# Side-chain swaps in a minibinder for a MerR family regulator

The target is a MerR family transcriptional regulator from an unclassified Streptomyces.

Target sequence: MAELAGLAGITVRTLRFYRERKLLAPPRREGRIAWYDDHHLARLRTIAALLERGHTLSGIAELAEALDHGRDVADLLGIEPTEEEPVRLTPEELAARFEGQVTTENLAAALDLGYLGTDGDRIVHVSRRLLDVSSALVREGIPLAEVLEAGARVREHADALAELFAQLVLRHGPEEDMARLRPLARSVVEAEVSLALDRRLRKRD

Starting binder sequence: SPDEDSQRLIERAFEAFREFEESGGDIDDEEDLEDLLLKLEEIAAEYGGPDEDRAERQVAVLFRLFKLILRARR

Backbone model:
Amino acid sequence: MAELAGLAGITVRTLRFYRERKLLAPPRREGRIAWYDDHHLARLRTIAALLERGHTLSGIAELAEALDHGRDVADLLGIEPTEEEPVRLTPEELAARFEGQVTTENLAAALDLGYLGTDGDRIVHVSRRLLDVSSALVREGIPLAEVLEAGARVREHADALAELFAQLVLRHGPEEDMARLRPLARSVVEAEVSLALDRRLRKRD
Amino acid sequence: SPDEDSQRLIERAFEAFREFEESGGDIDDEEDLEDLLLKLEEIAAEYGGPDEDRAERQVAVLFRLFKLILRARR
């Protein structure tokens, strides 16, 4: 706690106050030891920047909660909620797409990932890209349950990256148009994944 | 909000579907079917929000998908 406060340029008393007001996520604990990470530090710097610009703590708490849950951020910033193209399928089309692997368990997993909705007499998948990739992986012989399990792990990393980029925007200009920054964030992530894959493939030898 | 109502309805319908499967429900058994349909009507009324037509269509399309799932297991 004291180390984090020092890095953020605030007192331990102020840091504890932010924790009590739920402006900062709880630390990861291992027994009696509390671990704070770079996400905690980034949050504190965001809070400080917003306070300096005259925002209230209650307004900051609302923004922080939206960032943590990934909901209502677009409404708060006045941007479109998604760039992905949705796909509307009949139930028959969805079932056929996945070689009989559409089960209630797999649909529940897809729902937990936020992939599915409805529109009239159609099932809606939120992303043609994810639907197409998932279908292709199943055709390559990977069980849909495993595709969805891997997707959940990828989602964890994507959520962390989205929070990181959202906090950078808020810190340096909350009035900044997220739409202009979104392609840049996507490009950074894409390039870093490409480099990571290169490193793993080289190590196979 | 309408999107939150829609998502909650879908979540509750899938819970009902999983419970039906876990209880050994048979979609071709008249009593089991009537019990499931009553549950789905309750879900539409409770979680569907003010647009009753939208809620009924959501339940209908989800139920159609669920029937396909059950019959494919035979």
């Amino acid at each position: 706690m004291a180390e984090l406060a020092g890095l953020a340029g605030i007192t331990v008393r102020t840091l504890r106050f932010y924790r009590e007001r739920k402006l900062l996520a709880p630390p990861r604990r291992e027994g009696r030891i509390a671990w704070y990470d770079d996400h905690h530090l980034a949050r504190l710097r965001t809070i400080a920047a917003l306070l300096e610009r005259g925002h209230t703590l209650s307004g900051i708490a609302e923004l922080a909660e939206a960032l943590d849950h990934g909901r209502d951020v677009a409404d708060l910033l006045g941007i479109e909620p998604t760039e992905e193209e949705p796909v509307r399928l009949t139930p028959e089309e969805l079932a056929a797409r996945f070689e009989g692997q559409v089960t209630t368990e797999n649909l529940a997993a897809a729902l937990d990932l936020g992939y599915l909705g409805t529109d009239g007499d159609r099932i809606v998948h939120v992303s043609r890209r994810l639907l197409d990739v998932s279908s292709a992986l199943v055709r390559e012989g990977i069980p849909l349950a495993e595709v969805l399990e891997a997707g959940a792990r990828v989602r964890e990393h994507a959520d962390a990256l989205a929070e990181l980029f959202a906090q950078l925007v808020l810190r340096h200009g909350p009035e900044e148009d997220m739409a202009r920054l979104r392609p840049l964030a996507r490009s950074v992530v894409e390039a870093e994944v490409s480099l990571a894959l290169d490193r793993r493939l080289r190590k196979r030898d | 909000s309408p999107d939150e109502d829609s998502q909650r309805l879908i979540e509750r319908a899938f819970e009902a579907f999983r419970e039906f499967e876990e209880s050994g429900g048979d979609i071709d058994d008249e009593e089991d079917l009537e019990d499931l349909l009553l549950k789905l009507e309750e879900i539409a009324a409770e979680y569907g929000g003010p647009d009753e037509d939208r809620a009924e269509r959501q339940v209908a399309v989800l139920f159609r998908l669920f029937k396909l799932i059950l019959r494919a297991r035979r």

All structures and binding effects described here are computational predictions, and none has been measured.

## The target's strand and nearby loops

The first variant is Gln58Arg, in helix 3 of the binder, where the glutamine hydrogen-bonds to Thr118 on a target strand. With this swap, affinity will probably fall sharply, so the starting design remains the reference, the best design so far. Arginine keeps the bond, but the binder shifts: its Val61 leaves Thr118, and its Leu65 leaves the target's Leu94 and Leu107. The longer, charged side chain may fit poorly here.

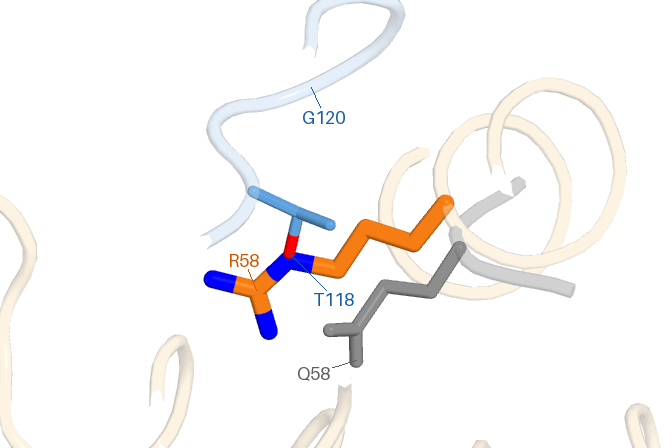
Gln58Arg beside target Thr118 and Gly120, with the old side chain gray, the new one orange and target residues blue. Throughout, dashed lines are the polar contacts of just the one model drawn; some don't hold up in repeat predictions, and the text doesn't count them.

Glu11Ser + Arg57Tyr replaces a helix 1 glutamate lying against the target's Leu111 and a helix 3 arginine resting on its Gly120. The pair seems to diminish predicted affinity and is not kept. Tyrosine still meets Gly120, whereas serine makes no lasting contact. Lost cover over Leu111 could contribute, though neither swap is tested alone.

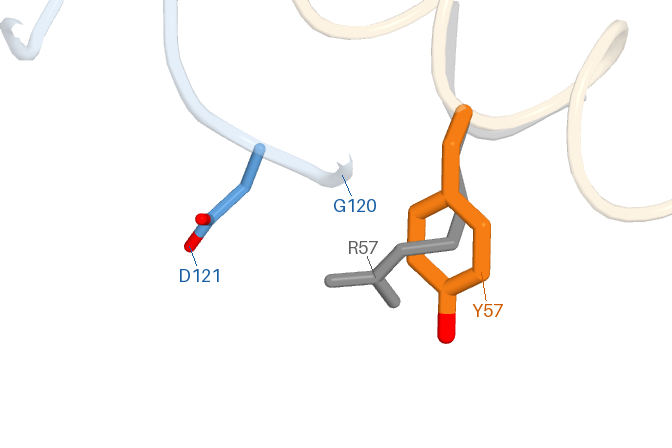
Arg57Tyr with target Gly120 and Asp121.

Phe66Leu + Leu68Phe exchanges two helix 3 side chains, which touch the target's Thr104 and its Pro91 and Glu92, respectively. Here the exchange greatly lowers computed binding and is discarded. The model cannot place this binder with confidence, so both the new contacts and the cause are uncertain.

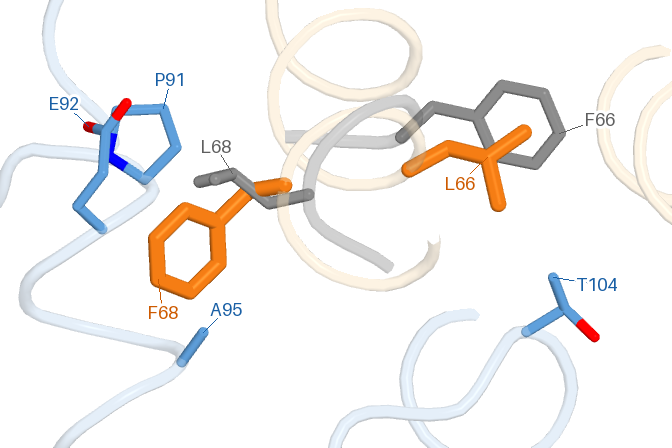
Phe66Leu + Leu68Phe with target Pro91, Glu92, Ala95 and Thr104.

## The nonpolar centre

Phe14Met removes a helix 1 ring that sits on Leu107 and Leu111 of a target helix. With methionine in its place, affinity is expected to increase, and this variant becomes the reference. Met14 retains both leucines and also reaches the target's Thr104 and Ala108, although binder Ile10 loses target Gly117 and Thr118. A flexible nonpolar chain probably follows this helical surface better than a rigid ring.

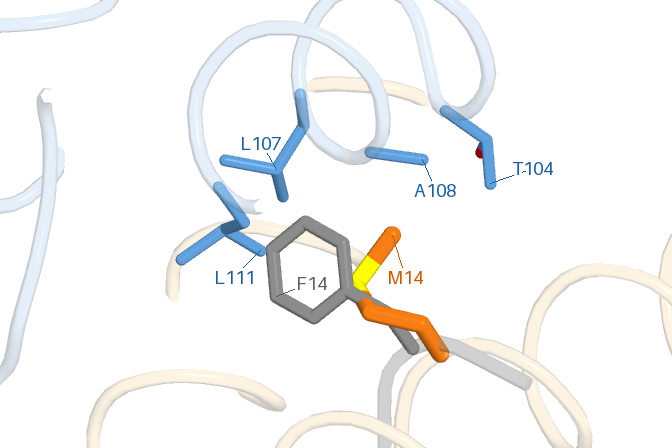
Phe14Met with target Thr104, Leu107, Ala108 and Leu111.

Leu68Ile moves the branch point of a side chain lying against the target's Pro91 and Glu92. The swap seems to leave predicted affinity intact and is not adopted. Isoleucine has the same partners, while binder Leu65 slips off target Leu94. The site apparently accepts either shape.

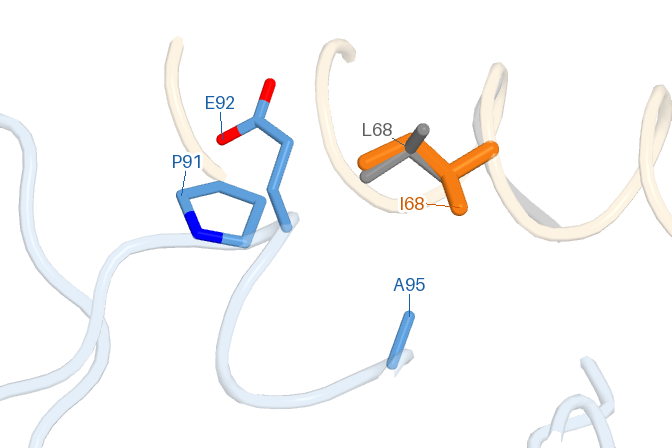
Leu68Ile with target Pro91, Glu92 and Ala95.

Val61Ile enlarges a helix 3 residue nestled among the target's Pro91, Thr118, Asp121, Arg122 and Ile123. Here the swap keeps modelled binding steady, and valine stays. Isoleucine preserves these contacts, but binder Leu65 loses target Leu94 and Ile123. The extra carbon may fit only at some cost to neighbouring packing.

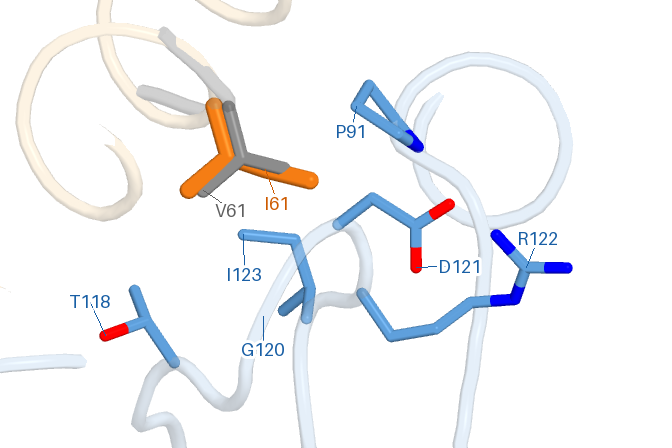
Val61Ile with target Pro91, Thr118, Gly120, Asp121, Arg122 and Ile123.

Gln58Arg + Arg73Gln alters the binder's partner for Thr118 and an arginine late in helix 3 that has no consistent target contact. With both swaps, affinity will probably drop steeply, so the reference stands. Arg58 still bonds to Thr118 and Gln73 grazes the target's Thr103 and Thr104, but binder Arg57 and Ile69 lose target Gly120 and Leu107, respectively. Arg58 is the likelier cause, given its effect alone.

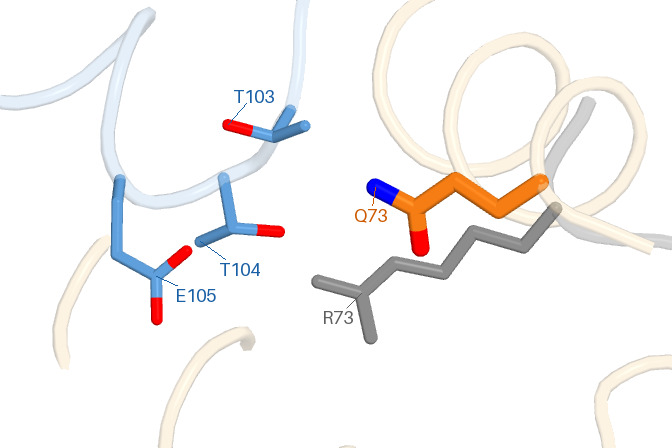
Arg73Gln with target Thr103, Thr104 and Glu105.

Leu65Met + Leu68Val changes two helix 3 leucines, the first touching the target's Pro91, Leu94, Leu107 and Ile123, the second its Pro91 and Glu92. The pair seems to enhance predicted affinity and joins Met14 in the new reference. Met65 trades Ile123 for target Val102, while Val68 keeps the leucine's partners. Binder Glu21 moves away from the like-charged target Glu105, but binder Glu11 and Arg64 approach like charges on target Asp112 and Arg122. A flexible chain beside a smaller neighbour may suit this nonpolar patch, although the gain cannot be assigned to either swap.

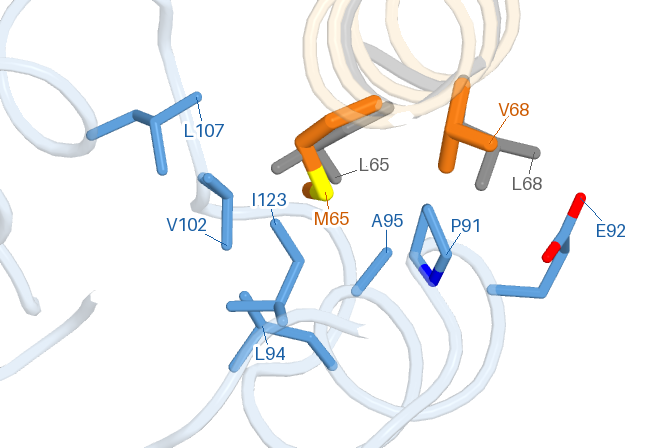
Leu65Met + Leu68Val with target Pro91, Glu92, Leu94, Val102, Leu107 and Ile123.

## Polar positions around the centre

Arg73Gln now comes alone, replacing the binder arginine that has no regular partner on the target. Here it holds computed binding level and is not retained. Glutamine only brushes the target's Thr103. The position appears peripheral, which supports attributing the earlier pair's loss to Arg58.

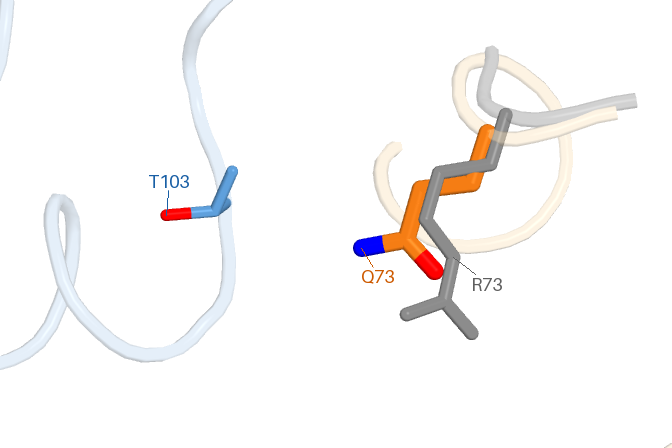
Arg73Gln with target Thr103.

Glu21Pro replaces a helix 1 glutamate that hydrogen-bonds to the target's Thr104. With proline there, affinity is expected to decrease greatly, and glutamate stays. Pro21 makes no sustained target contact. It cannot form the side-chain bond and, lacking a backbone NH, may also distort the helix; either effect could explain the loss.

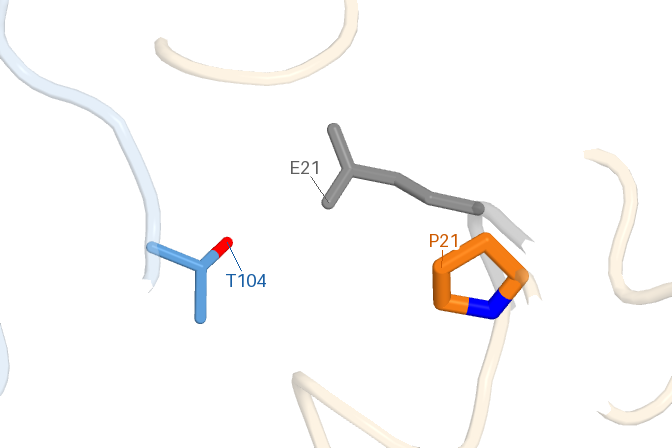
Glu21Pro with target Thr104.

Arg57Gln + Gln58Arg reverses the binder residues that meet the target's Gly120 and Thr118. The reversal seems to weaken predicted affinity severely and is set aside. The binder moves, leaving Gln57 in faint contact with target Gly117 and Thr118, while Arg58 lies on target Leu111 and bonds to its backbone. Binder Met14 loses target Leu107. Nearby arginine and glutamine residues appear not to be interchangeable.

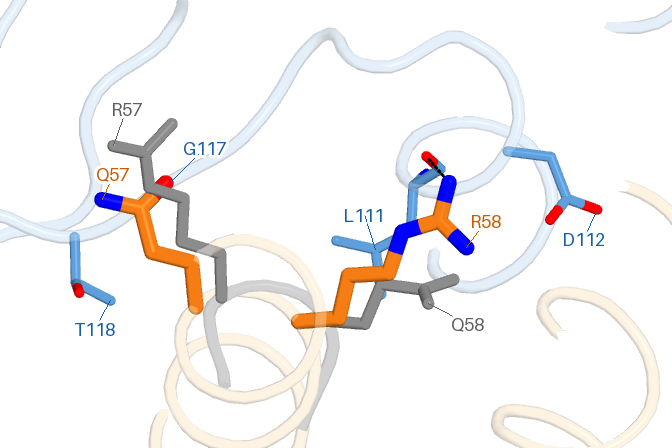
Arg57Gln + Gln58Arg with target Leu111, Asp112, Gly117 and Thr118, the old binder overlaid on the new pose.

Arg18Phe puts a ring in place of a helix 1 arginine that only skims the target's Thr104. Here modelled binding stays about the same, so the reference is unchanged. Phenylalanine settles against the target's Thr104, Glu105 and Ala108. The added contact brings no evident benefit, perhaps because this surface is partly polar.

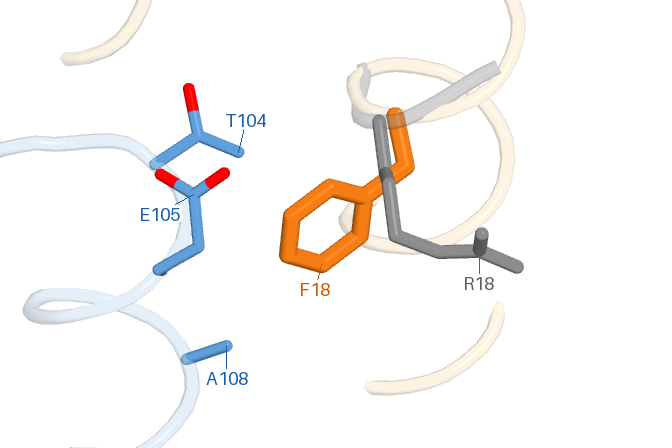
Arg18Phe with target Thr104, Glu105 and Ala108.

Ser6Glu + Gln58Arg changes a helix 1 serine with no stable target contact, along with the glutamine bonded to Thr118. In this variant, affinity will probably decrease, and neither swap is kept. Glu6 finds no partner. Arg58 bonds to both the side chain and backbone of Thr118, but binder Arg57 leaves target Gly120. Additional hydrogen bonding apparently fails to offset the arginine's poor fit; the contacts do not explain why this loss is milder than the others involving Arg58.

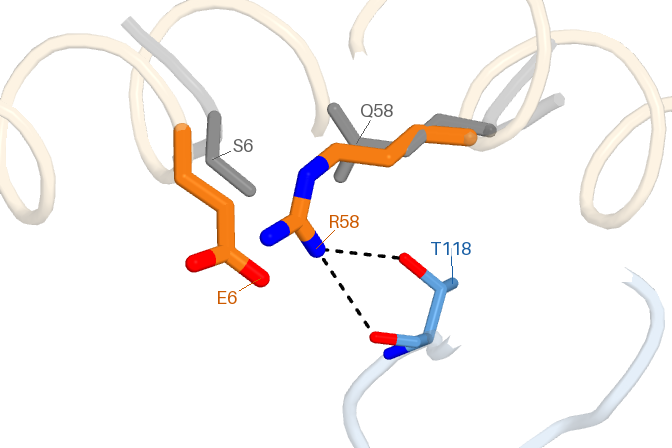
Ser6Glu + Gln58Arg with target Thr118.

Gln58Arg + Arg73Gln returns on the reference containing Met65 and Val68, where Gln58 still bonds to Thr118 and Arg73 remains unengaged. The pair again seems to diminish predicted affinity sharply and is dropped. Gln73 has no steady partner. In a shifted pose, Arg58 lies on the target's Leu111, bonds to its backbone and forms a salt bridge with Asp112, while binder Met14 loses target Leu107 and Ala108. The salt bridge probably cannot repay the disturbed packing.

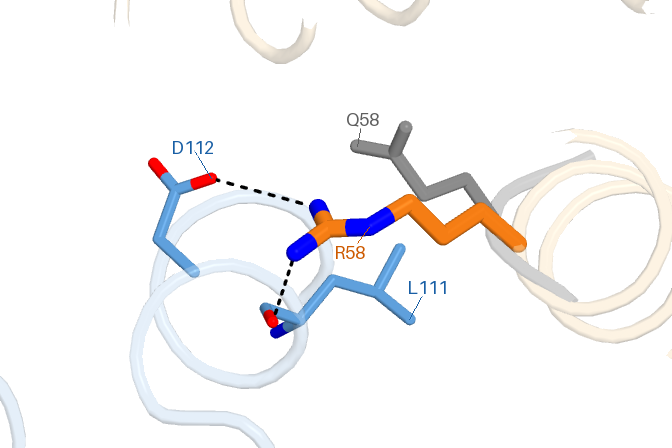
Gln58Arg with target Leu111 and Asp112, the old binder overlaid on the new pose.

Arg18Phe + Gln58Arg combines swaps at the binder's light contact with Thr104 and its hydrogen bond to Thr118. Here computed binding falls a long way, and the reference holds. Phe18 scarcely reaches Thr104, Arg58 again moves to the target's Leu111, and the displaced binder's Met14 loses Ala108 and Leu111. Since Arg18Phe alone is neutral, the arginine is the probable cause.

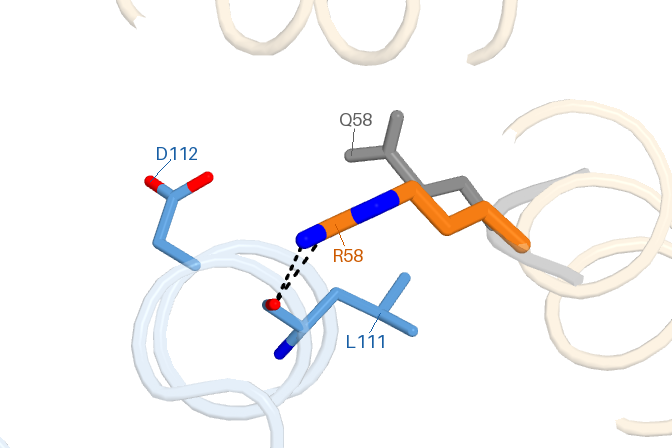
Gln58Arg with target Leu111 and Asp112, the old binder overlaid on the new pose.

Glu11Arg reverses the charge of a binder residue lying close to the target's negative Asp112. With this swap, affinity will probably stay put, so it is not carried forward. Arg11 replaces the like-charge pairing with a salt bridge. Water may screen these charges enough that neither arrangement matters much.

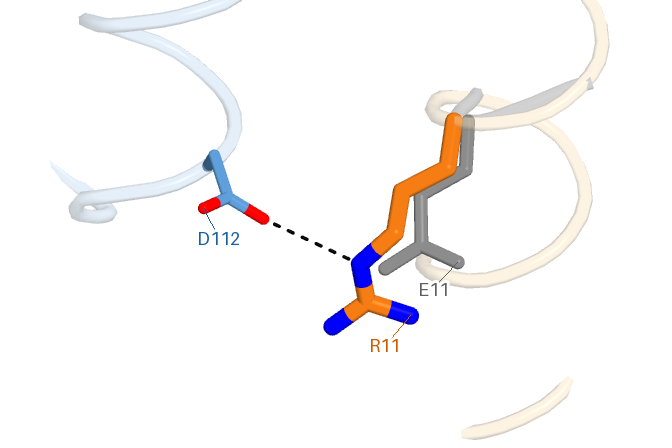
Glu11Arg with target Asp112.

## Helix 3 against the target's Val102 and Leu107

Met65Leu + Ile69Leu replaces the methionine on the target's Pro91, Leu94, Val102 and Leu107, and the isoleucine on its Val102, Thr103 and Leu107. The pair seems to reduce predicted affinity greatly and is not adopted. Leu65 returns to its original partners, regaining Ile123 and giving up Val102, while Leu69 keeps only Val102. Isoleucine's branching may be needed to reach Thr103 and Leu107, but the loss could also come from undoing Met65.

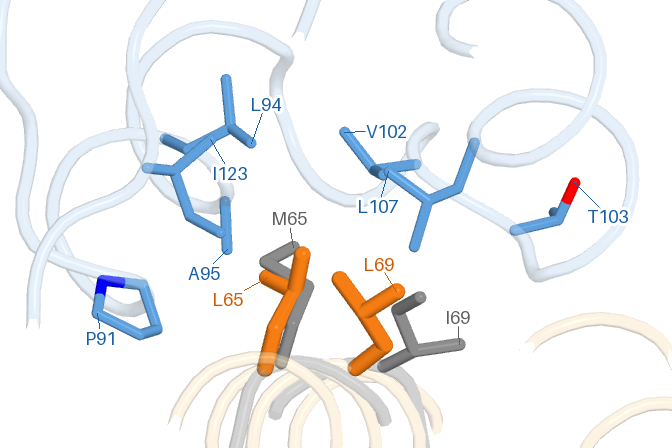
Met65Leu + Ile69Leu with target Pro91, Leu94, Val102, Thr103, Leu107 and Ile123.

## The interface as a whole

The best design carries Phe14Met + Leu65Met + Leu68Val. It is predicted to bind more strongly than the starting design, and its interface is modelled with confidence.

Final binder sequence: SPDEDSQRLIERAMEAFREFEESGGDIDDEEDLEDLLLKLEEIAAEYGGPDEDRAERQVAVLFRMFKVILRARR

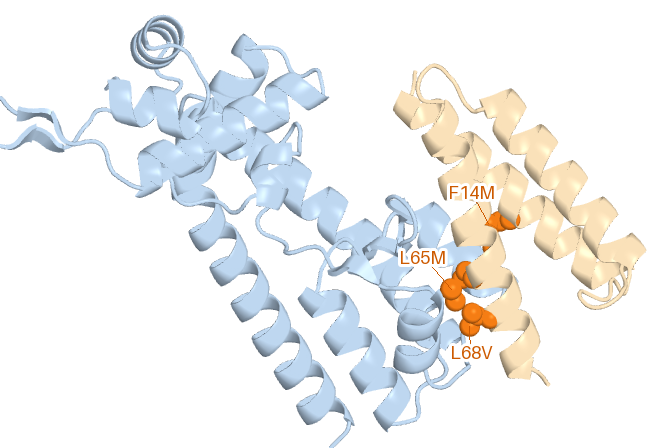
The final complex, with the target pale blue, the binder pale orange and the side chains that differ from the start as orange spheres.

Against this target, the predictions favor flexible nonpolar side chains at the centre. Binder Met14 covers the target helix from Thr104 to Leu111, and Met65, accompanied by Val68, spans the target's Pro91, Leu94, Val102 and Leu107. Branched aliphatic residues complete the surface: valine or isoleucine at binder position 61, and isoleucine at 69. The predictions also favor retaining the hydrogen bonds from binder Gln58 to target Thr118 and from binder Glu21 to target Thr104. Binder Arg64 supplies a salt bridge to target Glu92, though its importance is untested.

The clearest swap to avoid is Gln58Arg, which accompanies weaker predicted binding in every variant containing it. Glu21Pro is also disfavored, as are the pairs Glu11Ser + Arg57Tyr, Met65Leu + Ile69Leu and, without a reliable pose, Phe66Leu + Leu68Phe. A salt bridge from binder position 11, a ring at 18 or a glutamine at 73 is tolerated but brings no predicted gain.